The surface this nanobody covers is a patch of strands rich in aromatic side chains, bordered by a helix on one side and a charged loop on another. It belongs to a DUF4440 domain-containing protein from Sphingomonadaceae.

Target sequence: MKFPISGAAMALALAAAWLPACAAAQQPPQIGAVSAMPDELATFQAATSKLYAMKEKAFAQGDVDPIINRFYAANAISVGPEGKPYEGRAAYAENYSKIVQTYNVKVEPIHAYVNGNAGWEWANFRVAPKDAASTEKPFSFVILFLWAKVNGEWVCAGDSYVVGEFKND

Starting nanobody: QVQLQESGGGLVQPGGSLRLSCAASGFISNMGNLRWYRQAPGEEREFVAFIIEFWGVTNYADSVKGRFTISRDNGKNTLYLQMNSLKPEDTAVYFCVAIGPYNTYSWGQGTQVTVSS

The predicted pose of the binder on its target:
């Protein structure tokens, strides 16, 4: 480095040398640029899509068993808009048994991320009454599903959600 | 089989308030499936409000949104409907409804709400 004390020309050279580095340092990395492999992501999404379809079918049939015994891990945790946690199979059985009788659901995956035995997926979770005569309005959640691969099988370790939706065109 | 008993109806001036209660007893596994409906003279029964505690969701008919508030008391197996800013159009018999398996509806006997000047 040359002597920086000299007039504006030396100060401008040092400032010019650092401006591009400062601008480049302000750009955070994009998610997805650190994804392990494209086929790993596709395999994960295929697995979670089958599980989402299983959950949708369980609601359509009023059948809590696939939800509490296959979709969720036995120690899964769910936290909704009011911040009250629901933990474990017994809490899930009690609460899901109430809602599978009344509603159909649809899971619309939006963004998926996976690394090894862990993954997470943002989705719209759409809820509509089964009864065509119902005047209840459909509603949706923005939901984050947390996925773990255990003994070669993906299982939901839990989720967190708020009322809302990703707007898809 | 669930048994539902509504209370809290009455006569009130426009702009007034009432609080309806629905006590549920018997087989209570379906407490999350309780609704408020109403029926005005000569009209069909219409949905008023529901609450889904597991999902933390409330929902209201457009005609009552902002004026009515649904809530629960988990310790007492009781569903509430707080009705504020009442209008003559709110005059109806209000029903608590349990929706069971296979969309089986169990209705309470209803409580009369009359809003008259």
């Amino acid at each position: 480095m040359k002597f920086p004390i000299s007039g504006a020309a030396m100060a401008l050279a040092l400032a010019a040398a650092w401006l591009p580095a400062c601008a480049a340092a302000q750009q955070p990395p994009q998610i997805g640029a650190v994804s392990a492999m494209p086929d790993e992501l596709a395999t994960f999404q295929a697995a979670t899509s089958k599980l989402y379809a299983m959950k949708e079918k369980a609601f359509a049939q009023g059948d809590v068993d696939p939800i509490i015994n296959r979709f969720y891990a036995a120690n899964a945790i769910s936290v909704g808009p009011e911040g009250k946690p629901y933990e474990g199979r017994a809490a899930y059985a009690e609460n899901y048994s109430k809602i599978v009788q009344t509603y159909n659901v649809k899971v619309e995956p939006i963004h998926a991320y996976v690394n090894g035995n862990a993954g997470w997926e943002w989705a719209n979770f759409r809820v509509a009454p089964k009864d065509a005569a119902s005047t209840e309005k459909p509603f949706s959640f923005v939901i984050l599903f947390l996925w773990a691969k255990v003994n070669g099988e993906w299982v939901c370790a839990g989720d967190s959600y708020v009322v809302g939706e990703f707007k898809n065109d | 089989q669930v048994q539902l008993q509504e209370s809290g109806g009455g006569l009130v001036q426009p702009g007034g308030s009432l609080r309806l209660s629905c006590a549920a007893s018997g087989f209570i596994s379906n407490m999350g499936n309780l609704r408020w409906y109403r029926q005005a003279p000569g009209e069909e029964r219409e949905f008023v409000a529901f609450i889904i505690e597991f999902w933390g969701v409330t929902n209201y008919a457009d005609s009552v949104k902002g004026r009515f508030t649904i809530s629960r008391d988990n310790g007492k197996n009781t569903l509430y409907l707080q009705m504020n800013s009442l209008k003559p159009e709110d005059t109806a018999v209000y029903f608590c409804v349990a929706i069971g398996p296979y969309n089986t509806y169990s209705w309470g006997q209803g409580t009369q709400v009359t809003v008259s000047s």

Residues are numbered sequentially along each chain, with no antibody numbering scheme. Nothing here is measured in a lab: every structure and every effect on binding is a computer prediction.

At the outset, the binder's CDR2 loop lays Ile52, Phe54, Trp55 and Val57 against the aromatic patch. In CDR1, Asn33 hydrogen-bonds to the target's helix at Lys98 and Thr102, while the binder's Arg35 and Asp62 form salt bridges with the target's Glu136 and Lys137. Each mutant is built on the best design so far, the incumbent, and compared with it.

The first mutant combines Phe50Arg and Val57Leu in CDR2. Phe50 rests on the target's Glu136 and Phe139, and Val57 on its Phe139 and Phe141. Swap in both and the nanobody ends up a far weaker binder by prediction. No reliable complex emerges, so there are no new contacts to inspect. A long, charged arginine may sit badly beside Phe139, or leucine may crowd the aromatic rings.

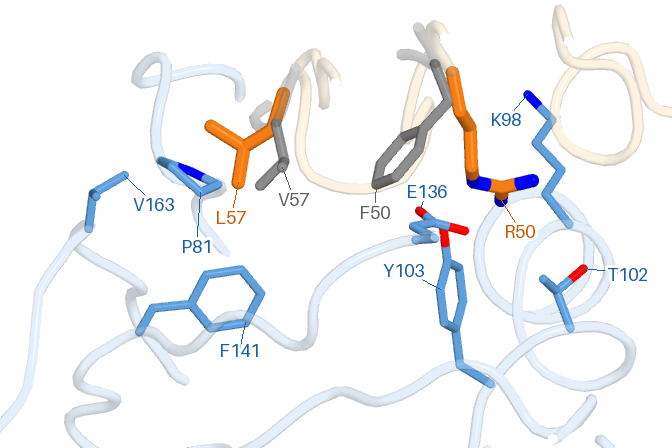
Phe50Arg and Val57Leu, with old side chains in gray, new ones in orange and target residues, including Tyr103, Glu136 and Phe141, in blue. Each close-up shows one of several predicted models, with close polar atoms joined by dashes; a bond that most other predictions lack is treated as absent in the text.

Next come Phe54Trp and Gly56Lys. Phe54 packs against the target's Tyr86, Asn95, Tyr96 and Ile99, and its backbone hydrogen-bonds to Tyr161. Gly56 only grazes the target's Pro81 and Glu82. Predicted affinity worsens sharply, and the binder finds no convincing position. Both substitutions add bulk to the same turn, and either could spoil its fit.

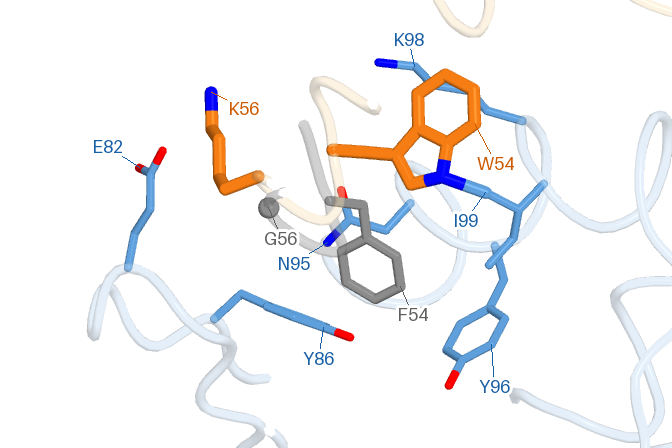
Phe54Trp and Gly56Lys near the target's Glu82, Tyr86, Tyr96 and Ile99.

Asn30Gly removes a CDR1 side chain that has no consistent contact with the target. The computed verdict on binding is neutral, and the starting design stays. Gly30 just brushes the target's Lys98, and the asparagine apparently contributes little.

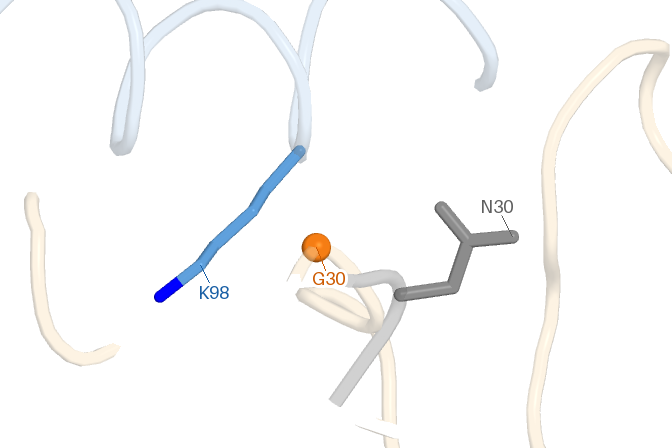
Asn30Gly beside the target's Lys98.

Arg35Asn arrives with Phe54Tyr. Besides pairing with and lying against Glu136, Arg35 hydrogen-bonds to the target's Tyr103, while Phe54 sits among its Tyr86, Tyr96 and Ile99. Introduced together, they are a major setback for predicted binding, with no trustworthy complex. Asparagine lacks the charge for a salt bridge, and tyrosine brings a hydroxyl into a largely nonpolar site. Either might be responsible.

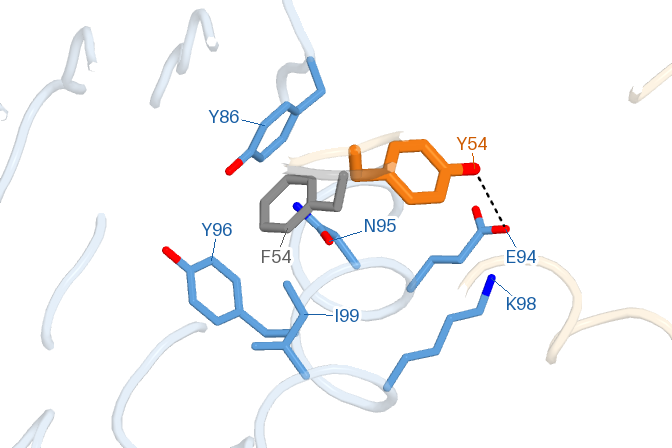
Phe54Tyr among the target's Tyr86, Asn95, Tyr96 and Ile99.

In CDR3, Pro101Lys and Tyr102Gly replace residues that only skim the target's Gln101. In this mutant, the modelled bond with the target is stronger, and it becomes the incumbent. Lys101 still makes little contact, but the backbone of Gly102 now hydrogen-bonds to Gln101. The binder's Phe54 gains the target's Tyr92 and loses its bond to Tyr161, while Arg35 stops packing against Glu136, and Trp55 against Tyr103. A more flexible CDR3 may settle better against the helix, though neither substitution can claim the credit alone.

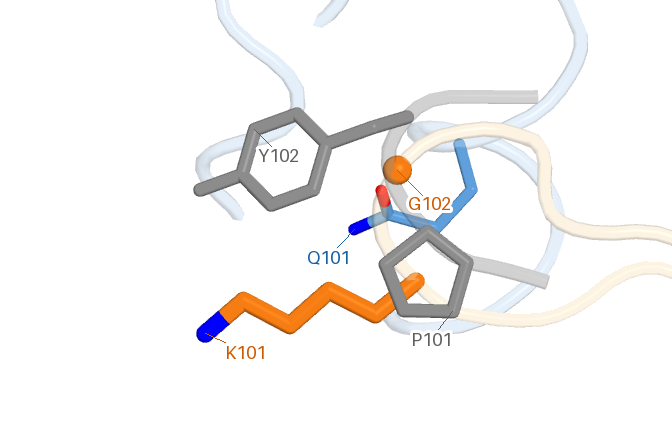
Pro101Lys and Tyr102Gly next to the target's Gln101.

Phe50Tyr adds a hydroxyl to the ring lying on the target's Glu136 and Phe139, and Gly100His adds a side chain where CDR3 grazes its Gln101. With these swapped in, the binder is predicted to be weaker. Tyr50 keeps Glu136 but loses Phe139, and His100 finds no lasting partner. Trp55 regains the target's Tyr103, but the Gly102 hydrogen bond and the contact between Phe54 and Tyr92 disappear. Extra bulk at either site may undo the previous gain.

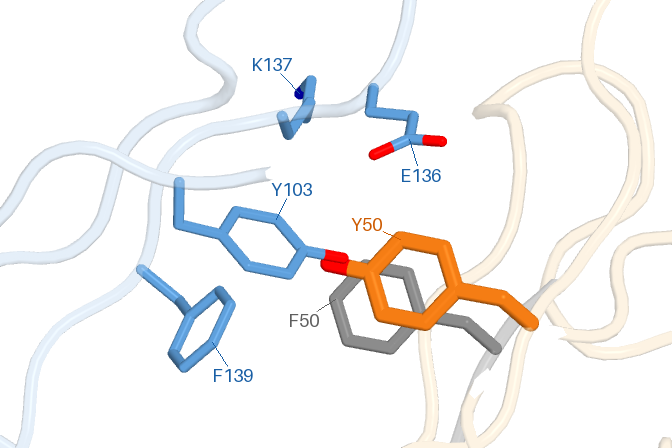
Phe50Tyr with the target's Tyr103, Glu136, Lys137 and Phe139.

Gly56Tyr puts a large ring where the binder has only a glancing contact with the target's Pro81. Computed affinity drops steeply. Yet Tyr56 packs against Pro81 and Glu82 and hydrogen-bonds to the latter, and Arg35 settles back onto Glu136. These contacts do not explain the loss. Glycine may allow a backbone shape that other residues strain.

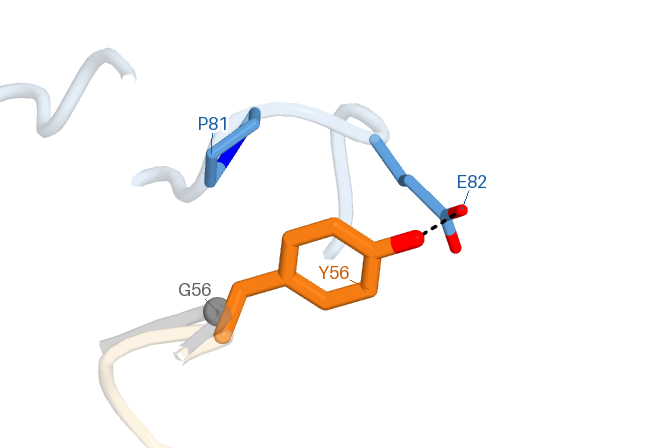
Gly56Tyr against the target's Pro81 and Glu82.

Gly56Phe tries the ring without the hydroxyl, replacing the same glycine near the target's Pro81. The predicted verdict is unfavorable, though less so than for tyrosine. Phe56 spreads across the target's Gly80, Pro81, Glu82, Lys84 and Tyr86, and Arg35 again packs against Glu136. More contact still brings no benefit, which fits the idea that this turn needs glycine.

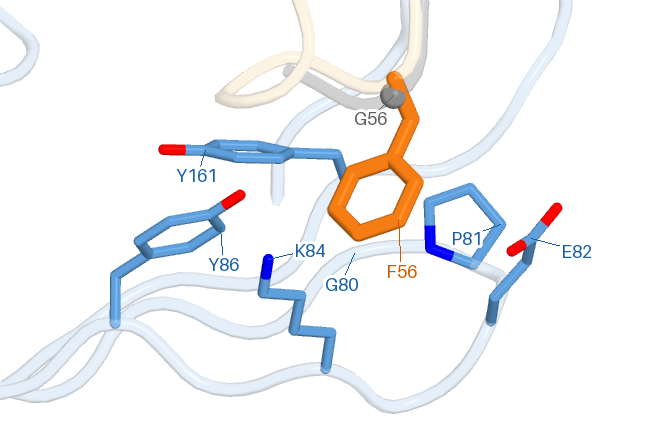
Gly56Phe with the target's Gly80, Pro81, Glu82, Lys84 and Tyr86.

Trp55Phe is paired with Gly56Ala. Gly56 lies at the edge by the target's Pro81, whereas Trp55 sits in a pocket lined by its Phe59, Ile99, Phe125, Val127, Phe139, Phe141 and Tyr161. The pair is a severe setback for modelled binding, leaving no dependable arrangement. The smaller ring may underfill the pocket, but losing the glycine could be enough by itself.

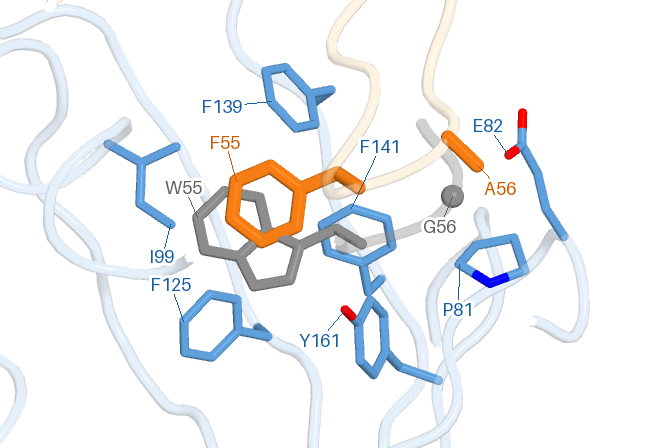
Trp55Phe and Gly56Ala near the target's Pro81, Phe125, Phe139, Phe141 and Tyr161.

Phe50Asn trades the ring on the target's Glu136 and Phe139 for a small polar side chain. This mutant's predicted hold on the target is much stronger, and it takes over as incumbent. Asn50 hydrogen-bonds to the target's Tyr103. Elsewhere, the binder's Tyr37 bonds to Ser134, its Asn59 bonds to Glu136, and its Ile99 packs against Thr102. Removing the ring probably lets the target's loop draw closer, consistent with the poor showing of mutants carrying bulky arginine or tyrosine here.

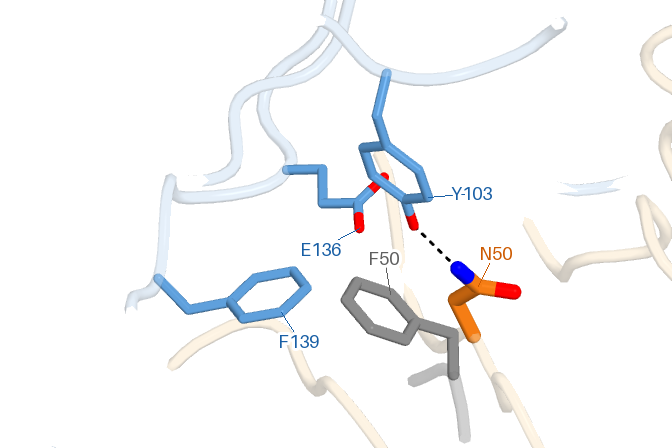
Phe50Asn among the target's Tyr103, Glu136 and Phe139.

Trp55Gln changes only the residue in the target's aromatic pocket, whose contacts once more include Tyr103. Swap it in and the binder is expected to be far weaker, with no credible complex. Glutamine is smaller and polar, so it would probably leave a cavity and bury an amide among greasy rings.

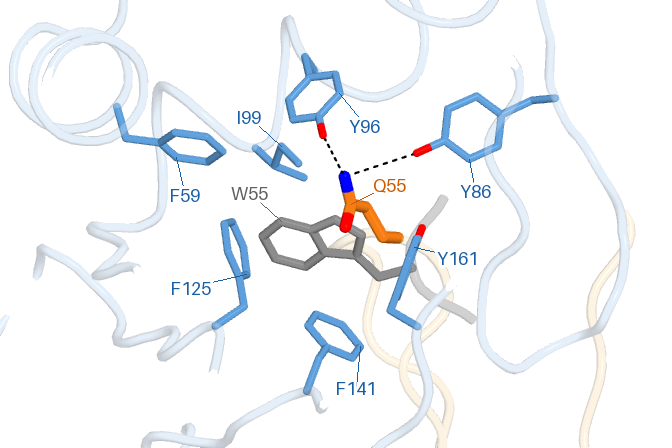
Trp55Gln surrounded by the target's Phe59, Ile99, Phe125, Phe141 and Tyr161.

Back in CDR1, Ser29Phe accompanies Asn30Gly. Ser29 lightly touches the target's Lys98, and Asn30 has no regular partner. Predicted affinity falls heavily. Phe29 makes no steady contact, and Gly30 brushes Lys98. Hydrogen bonds vanish between the binder's Tyr37 and the target's Ser134, and between the binder's Asn103 and the backbone of the target's Gln101. Given the earlier neutral result for Asn30Gly, suspicion falls on the phenylalanine.

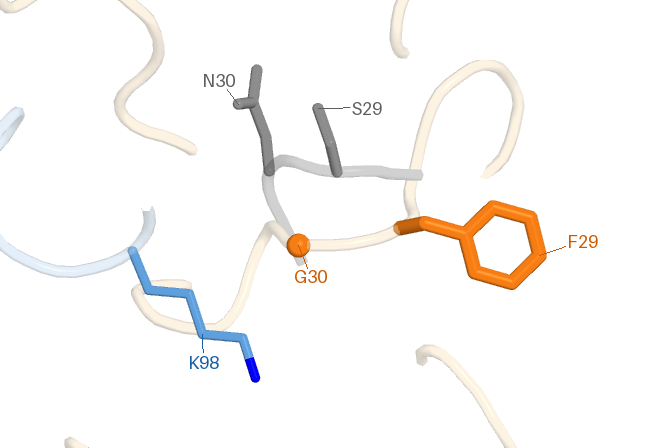
Ser29Phe and Asn30Gly near the target's Lys98.

Asn30Gly is then tried alone on the current incumbent, where the asparagine still has no steady contact. The computed verdict is neutral, and the incumbent stays. Gly30 again grazes the target's Lys98, suggesting that this side chain is dispensable in both backgrounds.

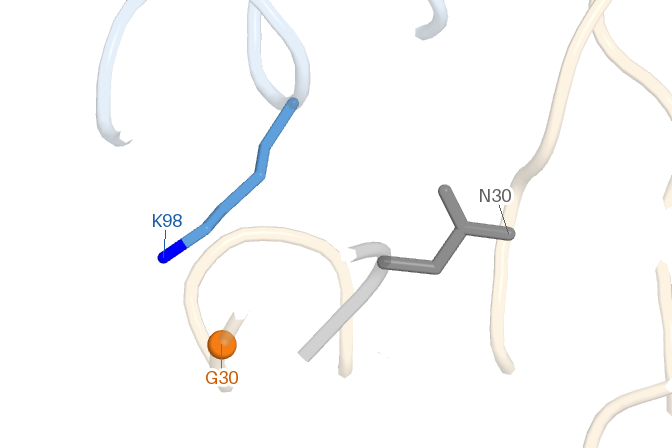
Asn30Gly by the target's Lys98, with the old binder laid onto the new pose.

Another mutant joins Asn30Gly, at that idle position, to Tyr105Arg in CDR3, where the tyrosine lies against the target's Asp131. Together they are a setback for predicted binding. Gly30 skims Lys98 and Arg105 forms a salt bridge with Asp131, but the binder's Asn103 loses its bond to the Gln101 backbone. Since Asn30Gly is neutral alone, arginine is the likely cause. An exposed ion pair may not make up for the ring's packing.

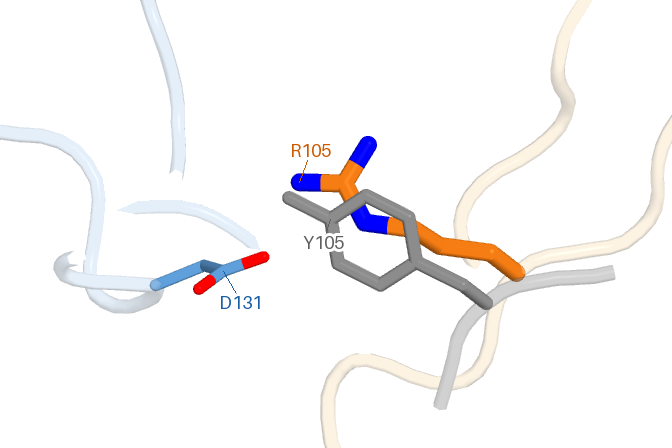
Tyr105Arg beside the target's Asp131.

Ser29Phe now appears by itself, replacing the serine that grazes the target's Lys98. The modelled bond with the target is far weaker than the incumbent's. Phe29 finds no stable partner, and the binder's Asn103 again loses its hydrogen bond. This substitution is thus enough to account for the earlier double mutant's decline, perhaps because the ring reshapes CDR1 and disturbs the neighboring CDR3.

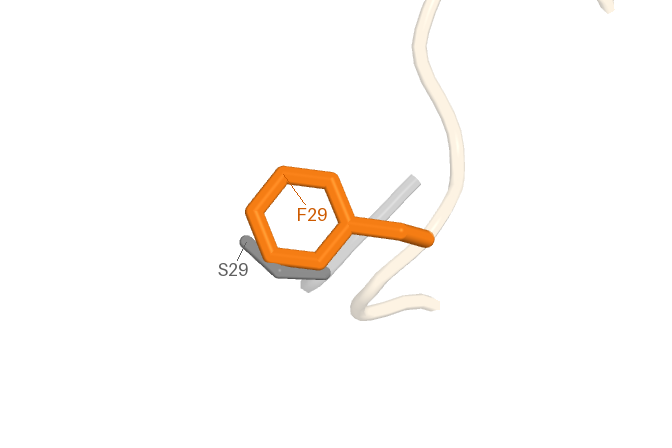
Ser29Phe, with no target residue close enough to be drawn.

Asn30Gly is next combined with Asn50Thr. Asn30 has no fixed contact, while Asn50 hydrogen-bonds to the target's Tyr103. Swap in the pair and the binder is predicted to be stronger, making this the new incumbent. Gly30 brushes the target's Glu94 and Lys98, Thr50 only grazes its Tyr103 and Glu136, and the binder's Asp62 now packs against Lys137. Threonine is the likelier contributor, given that Asn30Gly alone changes little. Compactness at position 50 seems to matter more than the hydrogen bond.

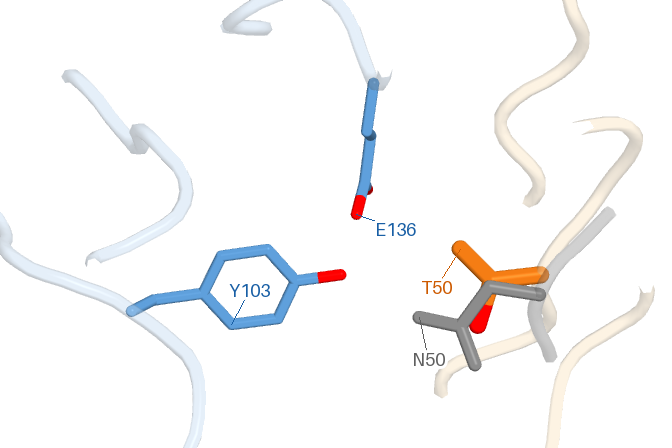
Asn50Thr near the target's Tyr103 and Glu136.

Gly30Tyr comes with Asn103Asp. Gly30 lightly touches the target's Glu94 and Lys98, and the binder's Asn103 hydrogen-bonds to the backbone of its Gln101. Computed affinity worsens. Tyr30 has no consistent contact, and Asp103 only skims Gln101. Also gone are the bonds from Tyr37 to Ser134 and from Gly102 to Gln101, along with the packing of Tyr105 on Asp131. Aspartate cannot donate a hydrogen bond to a backbone carbonyl as asparagine can, which may explain the loss, though the tyrosine could share the blame.

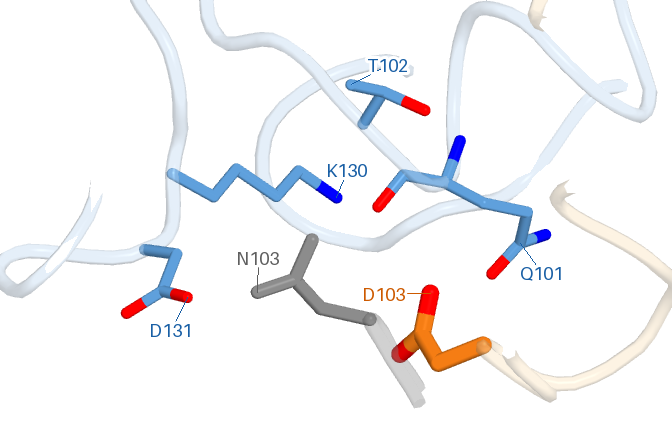
Asn103Asp with the target's Gln101, Thr102, Lys130 and Asp131.

The best design overall carries Asn30Gly, Phe50Thr, Pro101Lys and Tyr102Gly. It is predicted to bind far better than the start, with a confidently modelled interface.

Final nanobody: QVQLQESGGGLVQPGGSLRLSCAASGFISGMGNLRWYRQAPGEEREFVATIIEFWGVTNYADSVKGRFTISRDNGKNTLYLQMNSLKPEDTAVYFCVAIGKGNTYSWGQGTQVTVSS

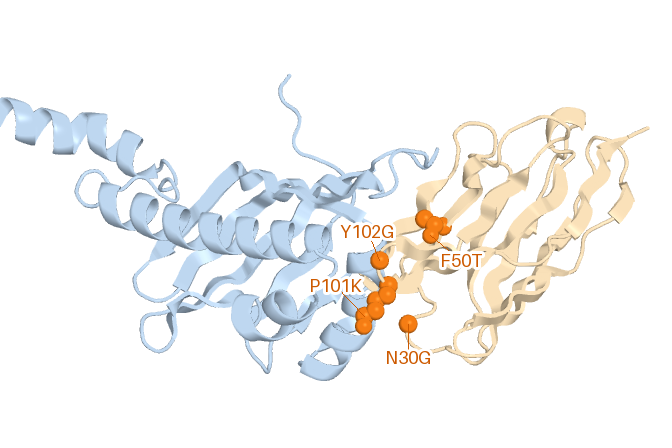
The whole final complex, with the target in pale blue, the binder in pale orange and side chains that differ from the start as orange spheres.

For this target, the predictions favor an aromatic anchor surrounded by polar contacts. The binder's Trp55 fills the hydrophobic pocket, Phe54 lies against the target's Tyr86, Tyr92 and Tyr96, and Ile52 and Val57 supply nonpolar packing alongside. Gly56 is best left without a side chain. Position 50 does best small and polar, which appears to let Tyr37 and Asn59 join Arg35, Phe47 and Asp62 in holding the target's loop from Ser134 to Lys137.

Along the target's helix, the predictions favor a small Ser29 and the hydrogen-bonding Asn33 near Lys98, and a CDR3 with Lys101, Gly102 and Asn103 against Gln101. The binder's Tyr105 is preferred over arginine at the target's Asp131. They argue against bulk at binder positions 29, 50 and 56, against a smaller or polar replacement for Trp55, and against gaining a local contact at the cost of the hydrogen bonds to Gln101.